Interviewer: A tyrosine sits among leucines and charged side chains at this site on the DUF7344 domain-containing protein from Halobellus.

The target sequence is: MVYSRNGADSSAERREDSEQLADDQLYQALASRTRRRLLFFLLDEKESTVETVATVLAGWNADETGSMSTAADRDKILLELSHNHLPRLEEAGLLSYDRQGGDLRIERLDPLLAALVSKSVDSERMPES

The starting minibinder, 63 residues long, is: MFEAFLEVFESKGGSNDPGFQFMLHVIKKYRRWVRENGRELTEEEVEEFVEEAYEEFLEELSQ

The predicted pose of the binder on its target:
Amino acid sequence: MVYSRNGADSSAERREDSEQLADDQLYQALASRTRRRLLFFLLDEKESTVETVATVLAGWNADETGSMSTAADRDKILLELSHNHLPRLEEAGLLSYDRQGGDLRIERLDPLLAALVSKSVDSERMPES
Amino acid sequence: MFEAFLEVFESKGGSNDPGFQFMLHVIKKYRRWVRENGRELTEEEVEEFVEEAYEEFLEELSQ
């Protein structure tokens, strides 16, 4: 029989398991340059759509490769967002994704985390290339 | 949750890209600051803190 005072121990155990899962998921979410750029855009816009984000990211990729963005490039990114990036970010608790309408909303992030994401993306632009 | 994230992030080394390395730098600086000051940053303090860490990071890259 578990005592009511053992609730603190249960909370600690759940907290450790939750933190371990969240740590892995958050680390995986933030390790991707594409996902950091996605978050950066949403931190500024607050709300958007999968289609808009795909357009923005396609343009970013085109700049990096010195190529022109095509409809096929955007469609490929849209699939990658829907099947990979957005599920990972949603699982990590960083955004809400309404699959029916394609709506995206940034979650409340710790202020330091939000600043980290924003400045990390800005640091990639500083090399003047 | 956030504190546990910082520990895992720091221990894994992460990606080699500059954006990730900058985040690691700030995380280490933040943990030291909290330890020394006994409180978390306010929202108003975060912007200056991150800007200061960014300048430090750039200086380290130039070495």

How do they meet?

Designer: All structures and binding outcomes here are computed, not measured. The binder's second helix lies against that tyrosine, Tyr27, and the target's Leu30, Leu112 and Leu116. Its third helix reaches target Pro111 and Lys119.

Interviewer: What happens with binder Lys12 to Tyr in helix 1 and Glu51 to Lys in helix 3?

Designer: Predicted binding is weaker, so the starting design stays. Lys12 originally grazes target Tyr27, and Glu51 forms a salt bridge with target Lys119. Reversing that charge may cause repulsion, but the variant cannot be placed reliably enough to tell.

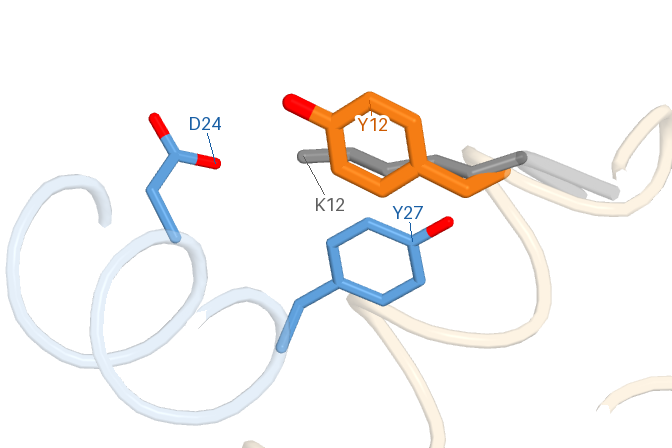
Lys12 to Tyr beside target Asp24 and Tyr27, with the old side chain gray, the new one orange and target residues blue. Each close-up shows one of several predicted models, with close polar atoms joined by dashes; some don't hold up in repeat predictions, and the text doesn't count them.

Interviewer: And Phe20 to Met in helix 2, with Glu51 to Ser?

Designer: This is a far better predicted binder, and becomes the current lead. Met20 keeps the ring's contacts with target Tyr27 and Ala31 and adds Leu30, while Ser51 gives up the salt bridge. Helix 1 also gains contacts through Phe2, Phe5 and Leu6. Flexible methionine may fit this hydrophobic patch better, though the substitutions are not separated.

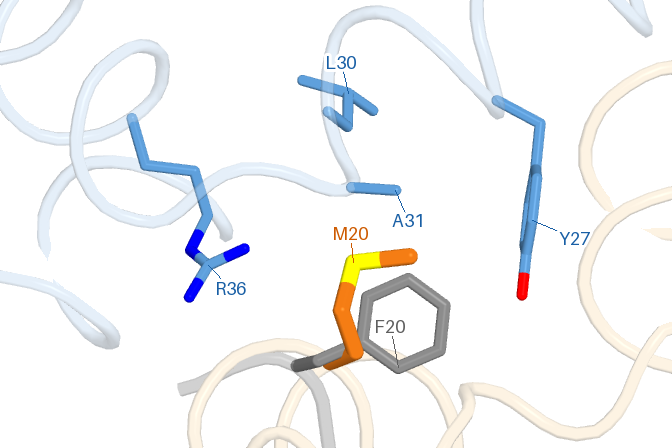
Phe20 to Met among target Tyr27, Leu30, Ala31 and Arg36.

Interviewer: What about Met20 to Gln and Phe22 to Leu, both in helix 2?

Designer: The variant scores below the current lead. Gln20 retains only target Ala31, and Leu22 keeps target Lys119 but loses Ser120. Glutamine is about as long as methionine, but its polar amide probably suits the patch less.

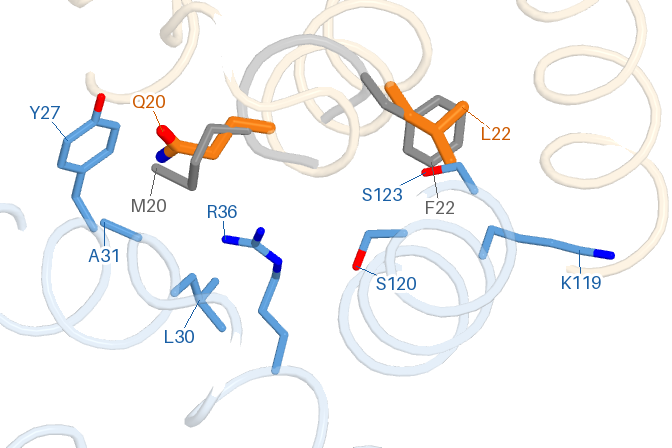
Met20 to Gln and Phe22 to Leu, with target Tyr27, Leu30, Ala31, Lys119 and Ser120.

Interviewer: In helix 1, how do Phe2 to Leu and Lys12 to Gln fare?

Designer: They are expected to reduce affinity. In the current lead, Phe2 spans target Asp110, Leu112 and Leu113, whereas leucine reaches only Asp110. Gln12 still touches target Tyr27 but lacks the charge for lysine's salt bridge to Asp24. Either loss could matter.

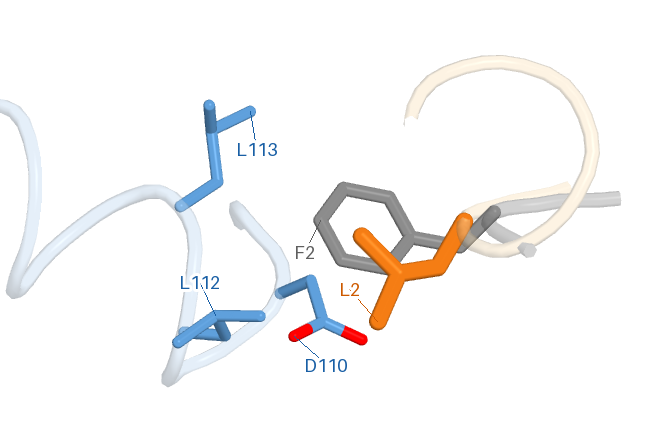
Phe2 to Leu beside target Asp110, Leu112 and Leu113.

Interviewer: Take Lys12 to Pro, with Glu43 to Gln in helix 3.

Designer: By the model, that variant is far less likely to bind. Lys12 normally pairs with target Asp24 and Glu43 rests on target Pro111, but no dependable arrangement emerges for their replacements. Proline removes the charge and may also distort helix 1.

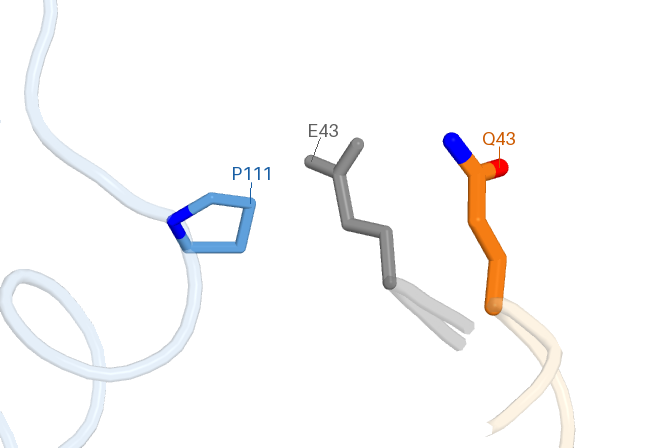
Glu43 to Gln near target Pro111, with the variant laid onto the earlier design's pose.

Interviewer: What comes of Phe2 to Met with Phe5 to Ile, one helical turn along?

Designer: Predicted binding is much weaker. Met2 holds only target Leu112. Phe5 covers target Asp23, Leu26, Tyr27 and Leu30, while isoleucine meets just Leu26. Both replacements are hydrophobic, which suggests that the breadth of the rings matters too.

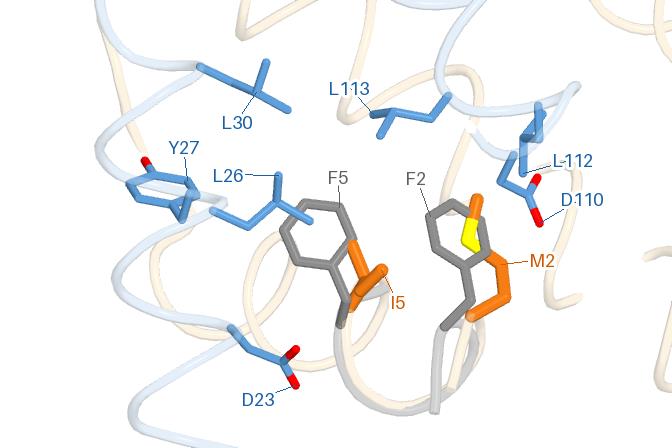
Phe5 to Ile and Phe2 to Met, with target Asp23, Leu26, Tyr27, Leu30, Leu112 and Leu113.

Interviewer: And Phe2 to Gly with Phe5 to Met?

Designer: That scores far below the current lead. Glycine, having no side chain, makes no lasting contact, and Met5 keeps only target Tyr27. The binder shifts and loses its salt bridge to target Asp24, so the two rings may help seat helix 1.

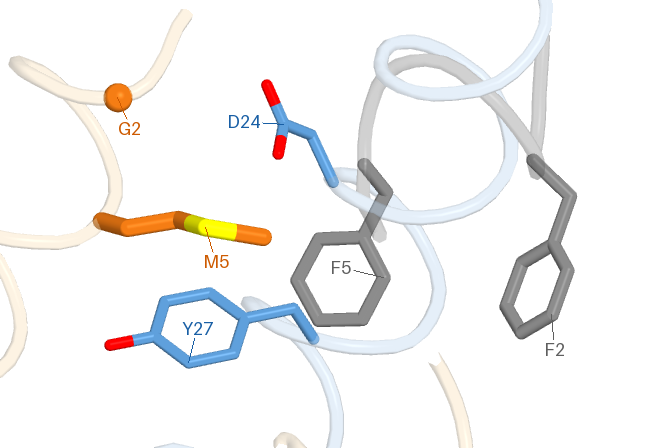
Phe5 to Met and Phe2 to Gly, with target Asp24 and Tyr27 and the old binder laid onto the new pose.

Interviewer: How about Val8 to Ala in helix 1, with Ser51 to Glu?

Designer: It is a poorer predicted binder. Ala8 touches target Asp23 as valine does, and Glu51 restores the salt bridge to target Lys119. These contacts do not explain the decline.

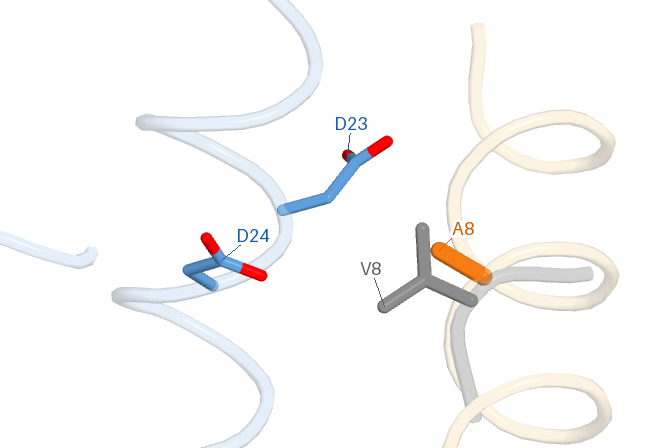
Val8 to Ala beside target Asp23 and Asp24.

Interviewer: What do Phe9 to Tyr in helix 1 and Ser51 to Tyr do?

Designer: Modelled affinity falls sharply. Tyr9 still lies against target Tyr27, and Tyr51, like serine, only brushes target Lys119. However, Phe2 loses target Asp110 and Phe5 loses target Asp23 and Leu30, while other contacts form. Accommodating the added bulk may unsettle those rings.

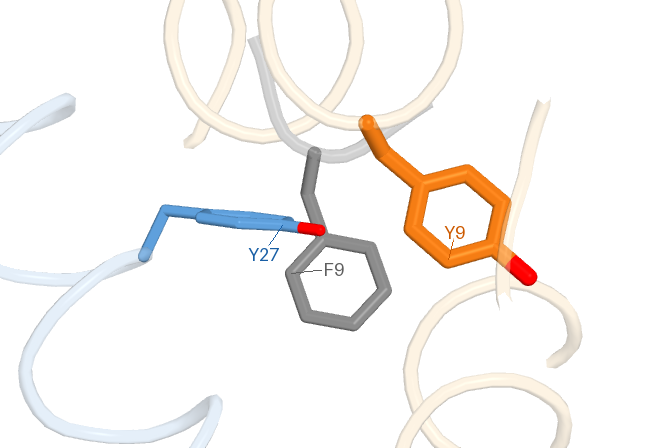
Phe9 to Tyr beside target Tyr27, with the old binder laid onto the new pose.

Interviewer: And Phe22 to Leu together with Ser51 to Glu?

Designer: Predicted binding is stronger, and this becomes the current lead, with Met20 retained. Leu22 keeps target Lys119 and drops Ser120, while Glu51 regains its salt bridge to Lys119. Plausibly, leucine suits that lysine's hydrocarbon stem and glutamate its charged tip. Each substitution also appears in a losing variant, so the partner substitution seems to matter.

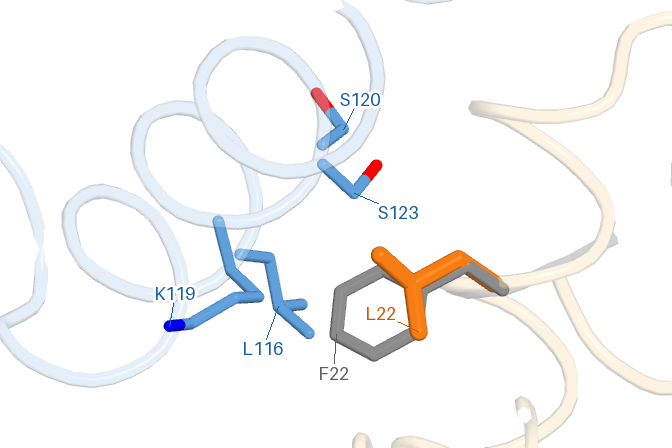
Phe22 to Leu among target Leu116, Lys119, Ser120 and Ser123.

Interviewer: What about Phe5 to Trp, with Gly14 to Val in the loop after helix 1?

Designer: The pair scores below the current lead. Trp5 keeps target Asp23 and Leu26 but trades Tyr27 and Leu30 for Leu113. Val14 loses glycine's faint contact with target Tyr27. The larger ring may be the wrong shape, or valine may strain the loop.

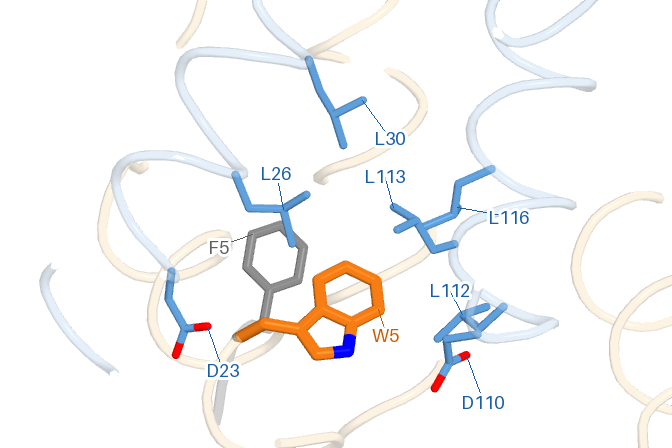
Phe5 to Trp among target Asp23, Leu26, Leu30 and Leu113.

Interviewer: How does Val8 to Asn fare with Lys12 to Gln?

Designer: It is less likely to bind, by the model. Position 8 moves its contact from target Asp23 to Tyr27, and Gln12 keeps Tyr27 without the bridge to target Asp24. The missing positive charge is again a possible cause.

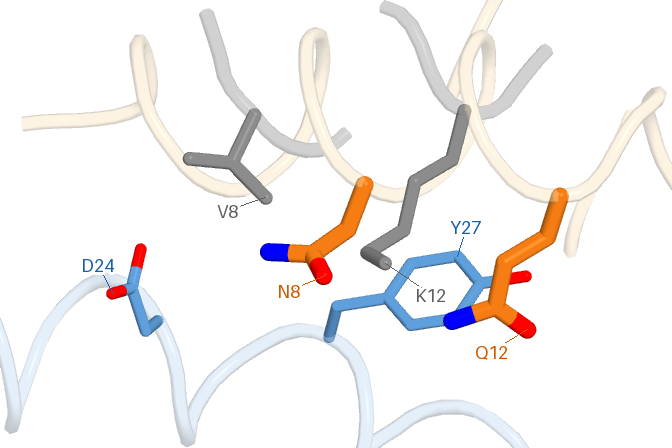
Val8 to Asn and Lys12 to Gln near target Asp24 and Tyr27, with the old binder laid onto the new pose.

Interviewer: And Lys12 to Gln with Trp33 to Phe in helix 2?

Designer: Expected affinity drops. Neither ring at position 33 makes steady contact with the target, whereas the bridge to target Asp24 disappears and Phe5 loses target Asp23. That points toward Lys12, though Trp33 could matter to the binder's own fold.

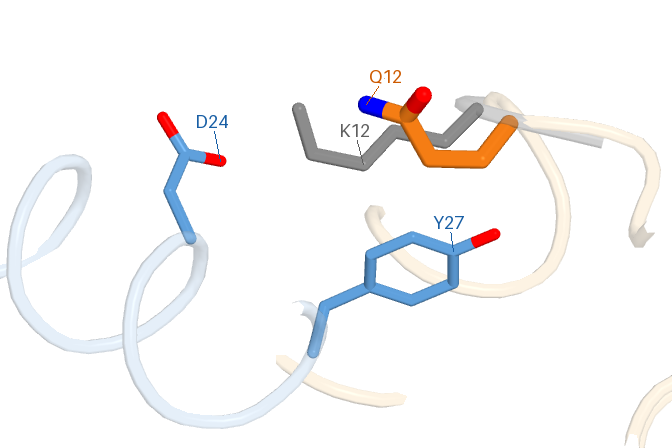
Lys12 to Gln beside target Asp24 and Tyr27.

Interviewer: What if Phe2 to Leu accompanies Val8 to Asn?

Designer: Predicted binding is essentially unchanged, and the current lead stays. Leu2 loses target Leu112 and Leu113. Asn8 keeps valine's contact with target Asp23 and adds hydrogen bonds to that residue's backbone and to target Gln20 and Asp24. The polar gains may offset the lost packing.

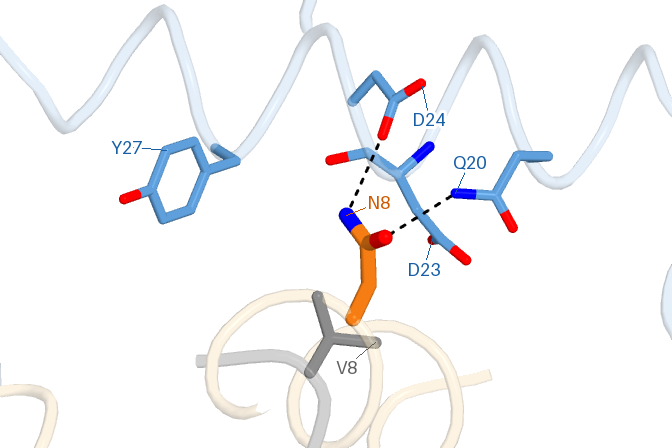
Val8 to Asn among target Gln20, Asp23, Asp24 and Tyr27.

Interviewer: Consider Phe5 to Pro, with Asp17 to Glu in the loop.

Designer: That is a far poorer predicted binder. Pro5 holds none of the ring's contacts, the binder shifts, and Phe2 and Leu6 lose packing. Glu17 preserves aspartate's salt bridge to target Arg36 and its closeness to the like-charged target Glu124. Proline in the helix therefore seems the likelier cause.

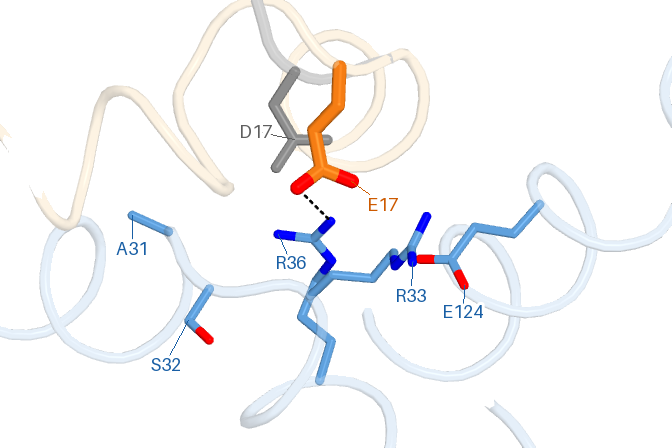
Asp17 to Glu near target Arg33, Arg36 and Glu124.

Interviewer: Within that loop, what about Ser15 to Asn and Asp17 to Pro?

Designer: They are expected to reduce affinity greatly. Asn15 loses serine's light touch on target Tyr27. Pro17 only skims target Tyr27 and Ala31, forfeiting the bridge to Arg36. Binder Asn16 gains a hydrogen bond to Tyr27, but Phe2 and Leu6 lose packing. Both the lost charge and a stiffer loop may contribute.

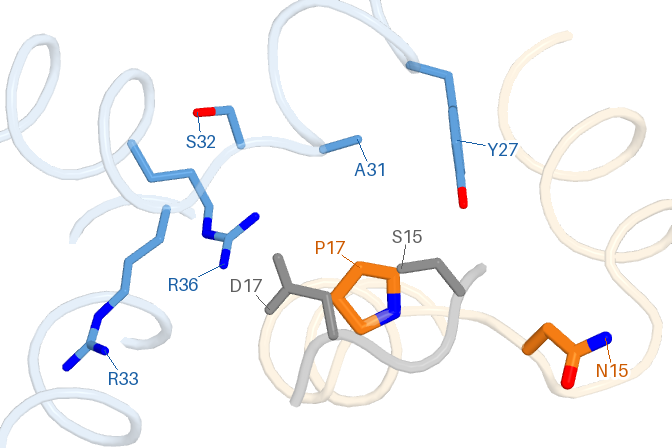
Asp17 to Pro and Ser15 to Asn near target Tyr27, Ala31 and Arg36.

Interviewer: Which design comes out best overall?

Designer: The one carrying Phe20 to Met and Phe22 to Leu, with position 51 back at glutamate. Its predicted binding is far stronger than the starting design's, and its interface is modelled with confidence.

Its sequence is: MFEAFLEVFESKGGSNDPGMQLMLHVIKKYRRWVRENGRELTEEEVEEFVEEAYEEFLEELSQ

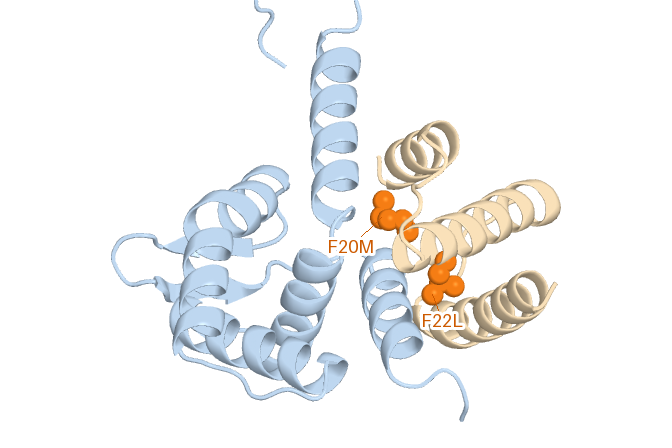
The whole final complex, target pale blue and binder pale orange, with side chains that differ from the start as orange spheres.

Interviewer: So what does this target want from a binder?

Designer: The predictions favor broad hydrophobic packing bordered by matched charges, although paired substitutions leave individual roles inferred. Binder positions 2 and 5 favor phenylalanine, the first over target Leu112 and Leu113, the second over Leu26, Tyr27 and Leu30. Position 20 favors flexible, nonpolar methionine, and Phe9 adds a ring against target Tyr27. Binder Met23, Val26 and Ile27 cover target Leu116, though no variant tests them.

For charge, the predictions favor binder Lys12 opposite target Asp24, an acid at 17 opposite target Arg36, and Glu51 together with Leu22 at target Lys119. They argue against shrinking the helix 1 rings without compensation, enlarging those at 5 or 9, making position 20 polar, neutralizing Lys12, or placing proline at 5, 12 or 17.